The target is 5-formyltetrahydrofolate cyclo-ligase, an enzyme of folate metabolism, from Saccharomycetales yeasts.

Target sequence: MSSKQVFREGLKAVLSKIPAIELDKQSVAITNAVLPLVQQYQSVACYMNMDNSEVKTHDILRRLFLANKTVYLPRCTNTKVTGQISLRPNKKNHPHLTFHKMQSWEQVQNLTPQGKYKLKEPPEETPMPMPPQLDVILVPGVGFSLNGGKRIGHGAGFYDDFFQRYQLHHNGEKPLLIGIALKEQLIDDIPTADHDYSMDCIVVGDGSVHWFK

The starting design is a helical minibinder of 73 residues: SREERRRRFRSILREILRKAGVDAGPSEESMFREVLGAAESSDEDDPEEAFAAALGAFLLERFGPEVLQRLLR

Predicted starting complex, target first:
Amino acid sequence: MSSKQVFREGLKAVLSKIPAIELDKQSVAITNAVLPLVQQYQSVACYMNMDNSEVKTHDILRRLFLANKTVYLPRCTNTKVTGQISLRPNKKNHPHLTFHKMQSWEQVQNLTPQGKYKLKEPPEETPMPMPPQLDVILVPGVGFSLNGGKRIGHGAGFYDDFFQRYQLHHNGEKPLLIGIALKEQLIDDIPTADHDYSMDCIVVGDGSVHWFK
Amino acid sequence: SREERRRRFRSILREILRKAGVDAGPSEESMFREVLGAAESSDEDDPEEAFAAALGAFLLERFGPEVLQRLLR
């Protein structure tokens, strides 16, 4: 049991105690701050929140479809299933994310929990394991730091793997990475390794927007 | 075994307190019993995950976010 895991669990415990009305208030503020930032872009990836201890993305997703954006949702999968190359040393196969284009808001609303994590995800047979273009990714995490746009994830490395995998498929090009954070997810400093990705922008639950480039 | 697990969890608590810069002194055992009690009341099926969550929440509530953040170092 690592000290980093104790930290993640401690912060998750705090997040789970946020009153529903406060979570809604912060989610609305984030939604209103994020939408202008992505207005100039066509293709946007956004996750569906897992539970009541993270930013609610329902309205973000709905408004992206109303604005006629090309919307991608993540799916947890494995290189054994997708045939994609391994990016982890000494592992033939490992878990990774794919992002799938959604056809409509109705399709998103009809998604059901699937797989090991019981997440509302696109089905495996949804086409395109690698989007031909992603302008923006709205990025979740357990914690974020405004000192350099750093992020600590849930421990599986799904998003950092996808960022690396995207760059390999797109000649080093990287989507704009926007972290979306409840106020309680802000941490003074997060130590990171060389292969960890920093956010280009973090939008916070008070509606503030922070750029790091 | 249950007794081996409790010994391991007590050792983990001691190490985590040390990393967090908390000198529990004679209070260490009462802290352990409080954290273990919270973990055993948890809905989490994995005892190690339950203990980690209880310990993290305990550190935050008792000592504040700065103490919890030291664990990232």

The site centres on the target's first helix, which presents Ser3, Val6, Phe7, Glu9, Gly10 and Val14. Met1 lies at one end, and a loop from Leu186 to Pro191 runs alongside. The binder meets this surface with its first, third and fourth helices.

However believable they look, all structures and binding effects here are computed, not measured. Each step mutates the best design so far and is compared with it. Mutations always refer to the binder.

## Step 1: Helices 1 and 3

Problem: What does L13F+K19I+E48D do to the starting design?

Solution: The modelled interaction gets stronger, and all three mutations are kept. Ile19 touches the target's Ser3, as lysine did. The shorter Asp48 rests against the target's Met1, which glutamate only grazed, while position 13 has no lasting contact before or after. A closer fit at Met1 may help, but the three contributions cannot be separated.

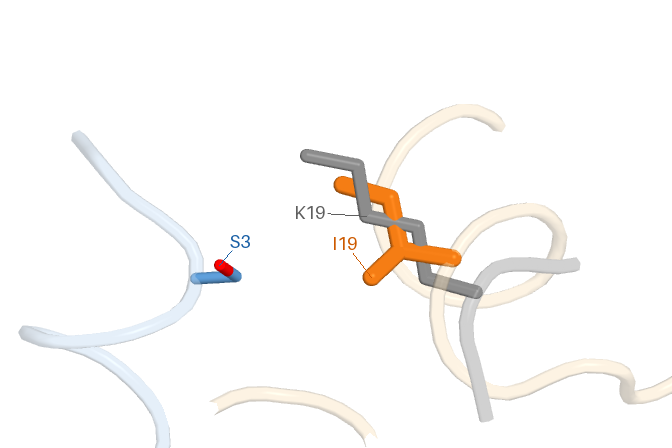
K19I beside the target's Ser3, with the old side chain gray, the new one orange and target residues blue. In every panel, a dashed line is a polar contact in that particular model; the discussion ignores those that don't recur across predictions.

## Step 2: A proline in helix 4

Problem: How does the design respond to P65L?

Solution: The mutation is predicted to be helpful and is carried forward. Neither proline nor leucine holds a steady contact with the target, so contacts do not explain the gain. Leucine generally suits helices well and may steady this one.

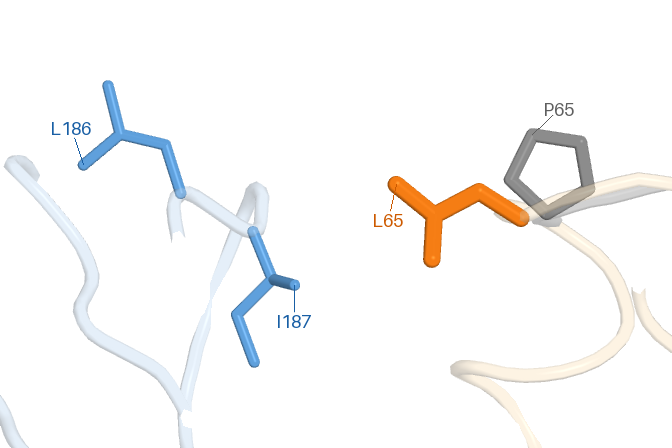
P65L with the target's Leu186 and Ile187.

## Step 3: Trading leucine and phenylalanine

Problem: What happens with F51L+L71F?

Solution: The modelled interaction gets much weaker, and the pair is discarded. Beforehand, the binder's Phe51 lies against the target's Met1. Its Leu71, in helix 4, nestles among the target's Ser3, Val6 and Phe7 and hydrogen-bonds to Ser3 through its backbone. The variant cannot be placed reliably on the target, and either altered shape could be responsible.

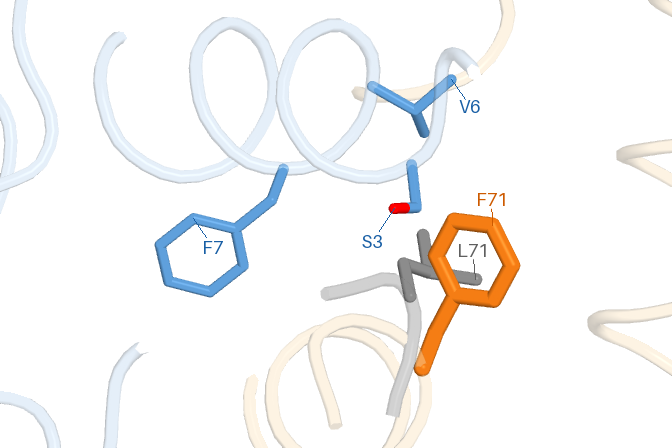
L71F with the target's Ser3, Val6 and Phe7.

## Step 4: A ring and a positive charge

Problem: Does L55F+L71K suit the surface around the target's Val6?

Solution: It is predicted to be very harmful and is dropped. Both original leucines touch Val6, and without them no dependable binding arrangement emerges. Lysine would bring a charge to a largely nonpolar patch, a plausible cost, though the larger Phe55 may also matter.

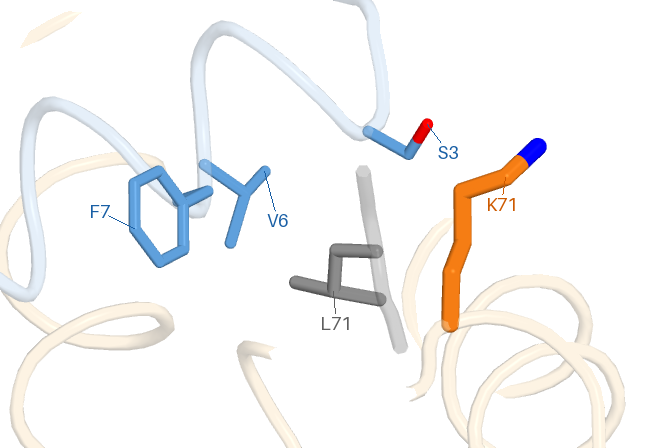
L71K, laid onto the earlier design's pose, with the target's Ser3, Val6 and Phe7.

## Step 5: Alanine at position 71

Problem: What is the effect of L71A alone?

Solution: The modelled interaction gets far weaker, so leucine stays. The binder's position on the target becomes uncertain. Alanine still has the backbone needed to hydrogen-bond with the target's Ser3, which suggests that the leucine side chain, filling the space by Val6 and Phe7, is what secures this spot.

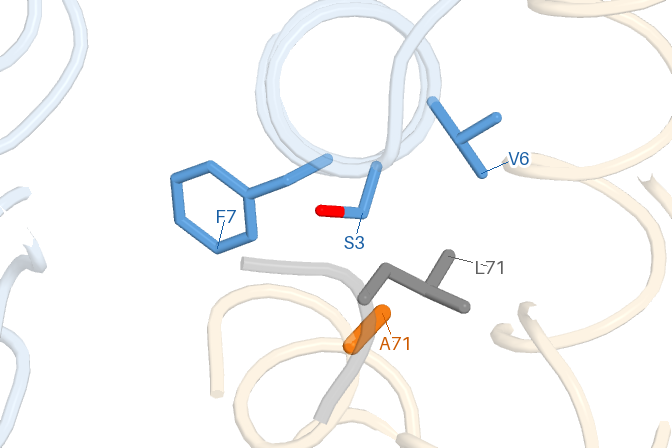
L71A with the target's Ser3, Val6 and Phe7.

## Step 6: Helices 3 and 4

Problem: How does L55E+L60F+Q69L fare?

Solution: The set is predicted to be harmful and is left behind. Glu55 still meets the target's Val6, and Phe60 its Val14. Position 69 switches from the target's Ile187 to Phe7, and the binder's Ile19 makes contact with Ser3. An acid against nonpolar Val6, or losing touch with the loop, could explain the decline.

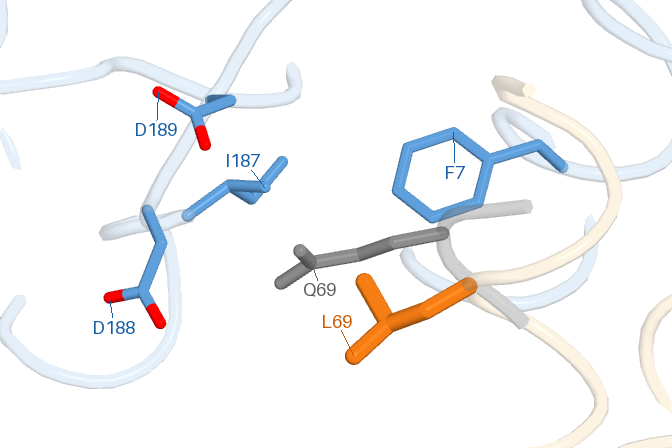
Q69L with the target's Phe7, Ile187, Asp188 and Asp189.

## Step 7: Lysine in helix 3

Problem: What does A57K change?

Solution: It is predicted to be harmless but no real help, so Ala57 remains. Alanine only brushes the target's Gly10 and Ala13, whereas lysine reaches far enough to lean on Ala13. An added contact need not improve a design.

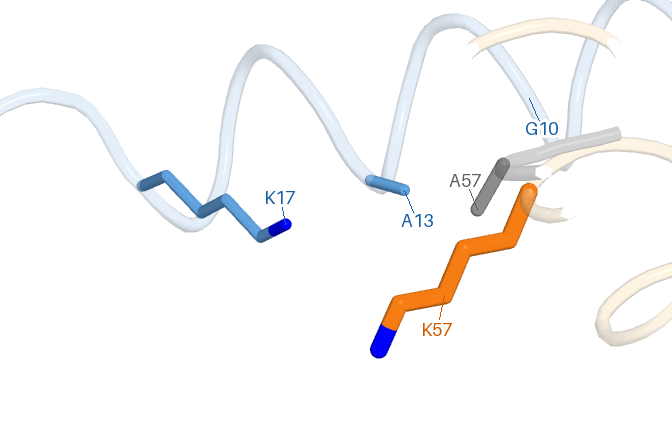
A57K with the target's Gly10, Ala13 and Lys17.

## Step 8: Two larger side chains

Problem: What comes of A52V+L71Y?

Solution: The modelled interaction gets much weaker, and neither mutation is kept. The binder's Ala52 touches the target's Met1 beforehand, but the variant has no trustworthy placement. Tyrosine's rigid ring may fit poorly where leucine sat by the target's Val6 and Phe7, and branched valine is also less suited to a helix than alanine.

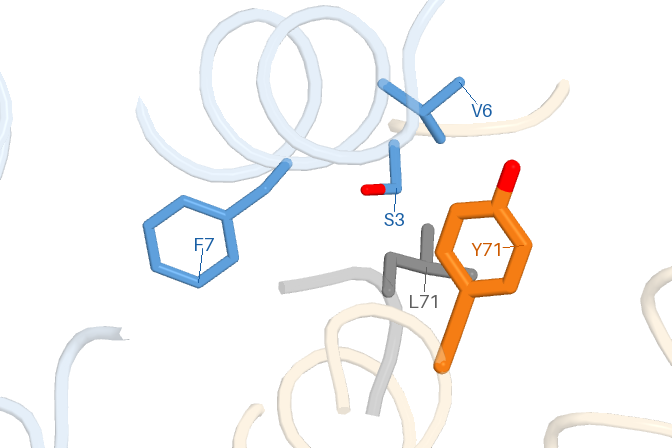
L71Y with the target's Ser3, Val6 and Phe7.

## Step 9: The end of helix 3

Problem: What does L60A+F63Y do?

Solution: The modelled interaction gets stronger, making this the best design so far. The binder's Leu60 touched the target's Val14, whereas Ala60 sits against Gly10. Position 63 has no stable target contact either way. Elsewhere, the binder's Ala52 gains the target's Gln5, and its Gln69 hydrogen-bonds to the backbone of Asp188. A small side chain facing glycine may let the helices settle closer, although Tyr63 could share the credit.

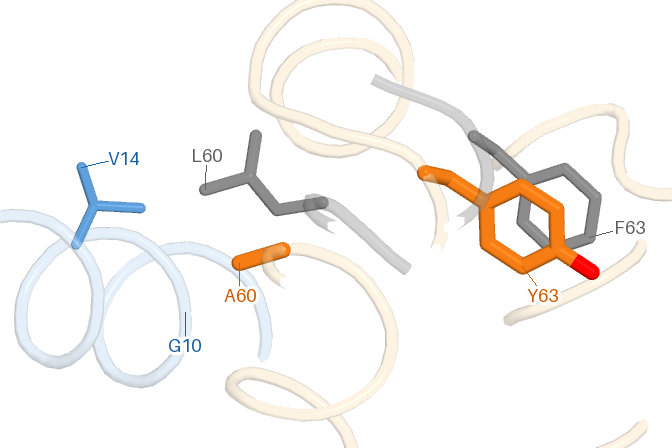
L60A+F63Y with the target's Gly10 and Val14.

## Step 10: A ring and a negative charge

Problem: How is the interface affected by L59F+L71D?

Solution: The pair is predicted to be severely harmful and is rejected. The binder's Leu59 only skims the target's Val6, while Leu71 is in full contact. The variant finds no convincing position. Short, charged aspartate is probably a poor substitute beside Val6 and Phe7, but its effect is not separated from that of Phe59.

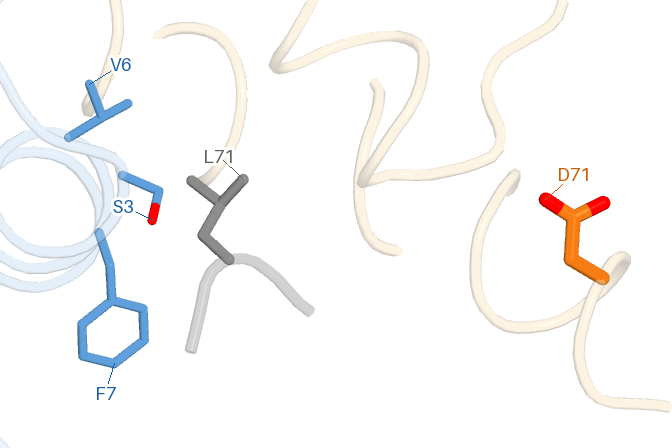
L71D, laid onto the earlier design's pose, with the target's Ser3, Val6 and Phe7.

## Step 11: Two lightly touching leucines

Problem: What follows from L59K+L65F?

Solution: The modelled interaction gets far weaker, so both leucines stay. Leu59 grazes the target's Val6, and Leu65 now brushes its Leu11, Glu184, Leu186 and Ile187. Such light contacts do not explain why the variant can no longer be placed with confidence. One possibility is that Leu59 supports the binder's own core, where a charge would be costly.

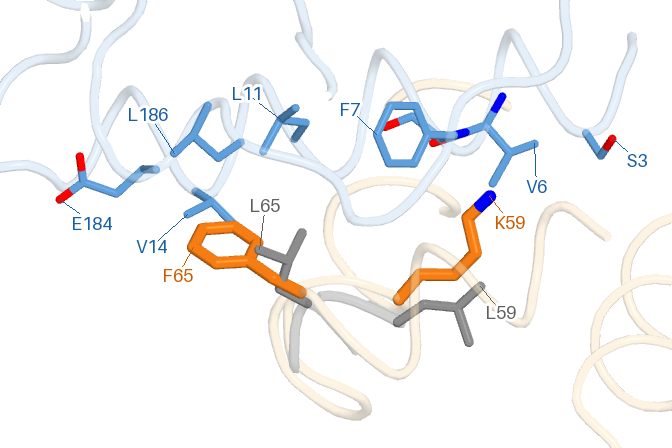
L59K+L65F, laid onto the earlier design's pose, with target residues including Val6, Leu11, Glu184 and Leu186.

## Step 12: Positions 52, 68 and 71

Problem: How does the design take A52G+L68V+L71Y?

Solution: The combination is predicted to be very harmful and is set aside. The binder's Ala52 had touched the target's Met1 and Gln5, and its Leu68 had covered Phe7 and Gly10. No reliable arrangement remains. Glycine and valine both trim side chains and can loosen helices, and Leu71 is replaced too, so the blame cannot be assigned.

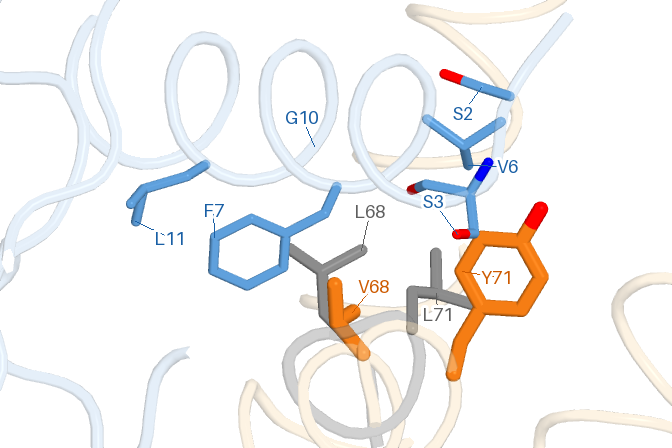
L68V+L71Y with target residues including Ser3, Val6, Phe7 and Gly10.

## Step 13: Near the target's helix and loop

Problem: What is the result of A53L+L65E+Q69L?

Solution: The modelled interaction gets weaker, and the set is not adopted. Leu53 keeps alanine's contact with the target's Glu9, but Glu65 loses leucine's light contacts. Leu69 touches the target's Phe7 and Ile187, giving up glutamine's hydrogen bond to Asp188. The binder's Ala60 also leaves Gly10. Both variants with Q69L decline, hinting that glutamine suits this loop, though neither tests it alone.

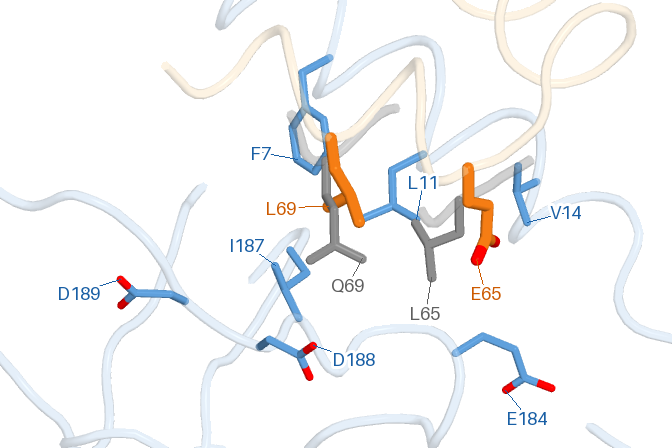
L65E+Q69L with target residues including Phe7, Glu184, Ile187 and Asp188.

## Step 14: Three polar side chains

Problem: What does I12S+A53K+L72S bring?

Solution: It is predicted to be harmful and goes no further. Ser12 only just reaches the target's Met1, which isoleucine pressed against. Ser72 keeps the target's Phe7 but loses Pro191. Lys53 touches the target's Glu9 without forming a salt bridge, despite their opposite charges. Lost nonpolar contact is the likeliest cost.

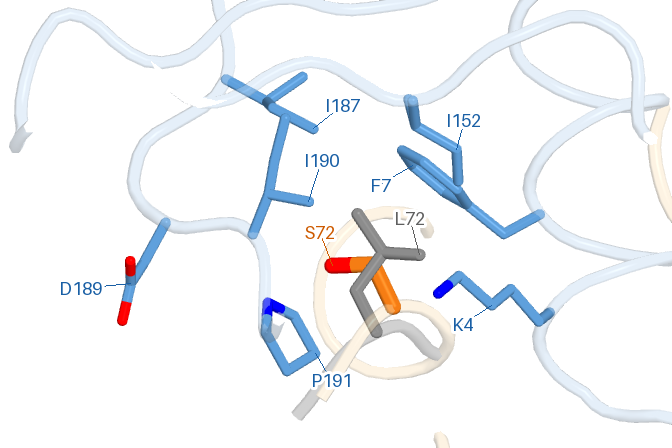
L72S with target residues including Phe7, Ile187, Ile190 and Pro191.

## Step 15: Two rings in helix 3

Problem: How does L55F+A60P compare with the best design so far?

Solution: The modelled interaction gets weaker, and the pair is discarded. Phe55 retains the contact with the target's Val6, but position 60 shifts from Gly10 to Val14, and the binder's Gln69 loses its hydrogen bond to Asp188. Proline may distort the helix, though Phe55 could contribute.

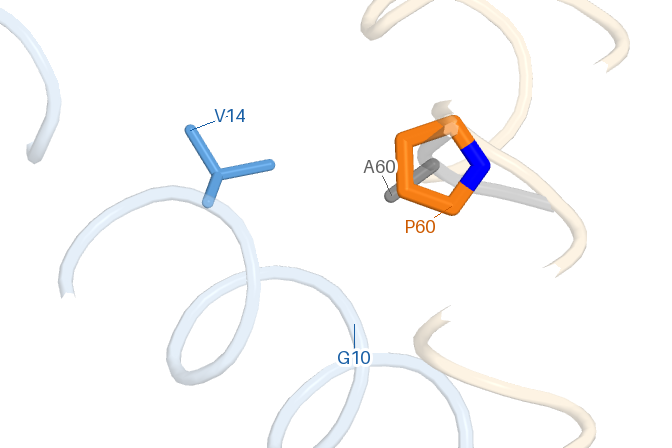
A60P with the target's Gly10 and Val14.

## Step 16: Tyrosine in helix 4

Problem: What happens with L68Y?

Solution: This single mutation is predicted to be very harmful, so Leu68 is retained. Tyrosine keeps the target's Phe7 but trades Gly10 for Leu11. The binder's Phe9, Ala52 and Ala60 lose the target's Met1, Gln5 and Gly10, respectively, while its Ile19, Asp48 and Ala52 pick up Ser3, Met1 and Val6. The ring seems too bulky for the spot over Gly10, shifting the whole interface.

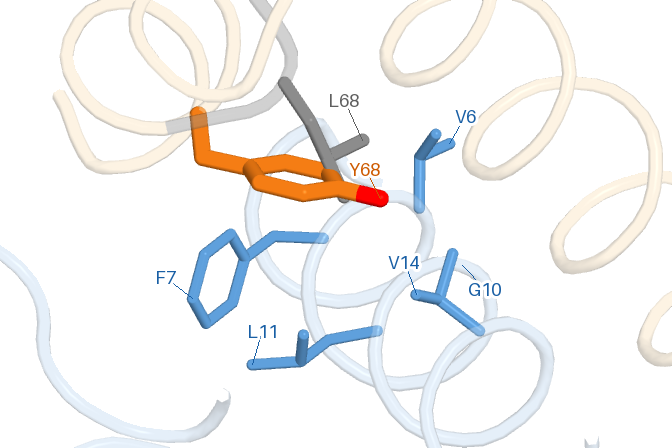
L68Y with the target's Val6, Phe7, Gly10, Leu11 and Val14.

## What the target wants

The best design overall comes from step 9 and carries L13F+K19I+E48D+L60A+F63Y+P65L. Its modelled interaction is far stronger than that of the starting design, and its interface is predicted with confidence.

Final sequence: SREERRRRFRSIFREILRIAGVDAGPSEESMFREVLGAAESSDEDDPDEAFAAALGAFLAERYGLEVLQRLLR

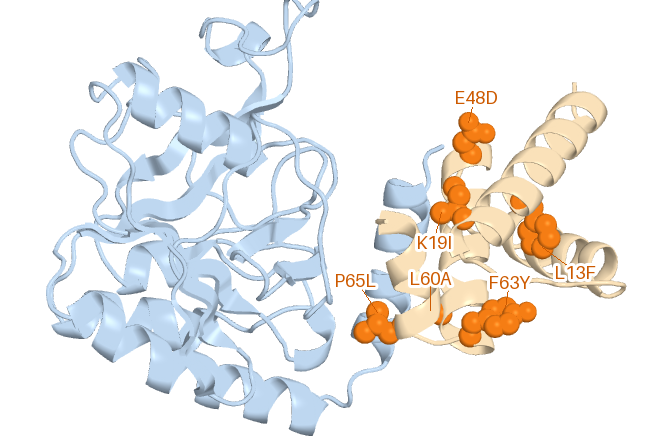
The final complex, with the target pale blue, the binder pale orange and the side chains that differ from the start as orange spheres.

Above all, the predictions favor two leucines in the binder's fourth helix: Leu71 against the target's Ser3, Val6 and Phe7, and Leu68 against Phe7 and Gly10. Each has a single mutation showing its importance, and every variant lacking either fares far worse.

The remaining preferences rest on contacts and combined mutations, so they are less certain. The predictions favor nonpolar cover for the target's Met1 (binder Phe9, Ile12, Phe51 and Ala52), Val6 (binder Ile16 and Leu55) and Pro191 (binder Leu72). They also favor a small alanine at position 60, facing the target's Gly10, and glutamine at 69 to hydrogen-bond with the loop backbone. Leucine is favored over proline at 65, and Leu59 is best left in place.

The changes to avoid, by these predictions, are shrinking Leu71, putting bulky rings at 68 or 71, placing charged or small polar side chains against the nonpolar patches, and introducing proline at 60.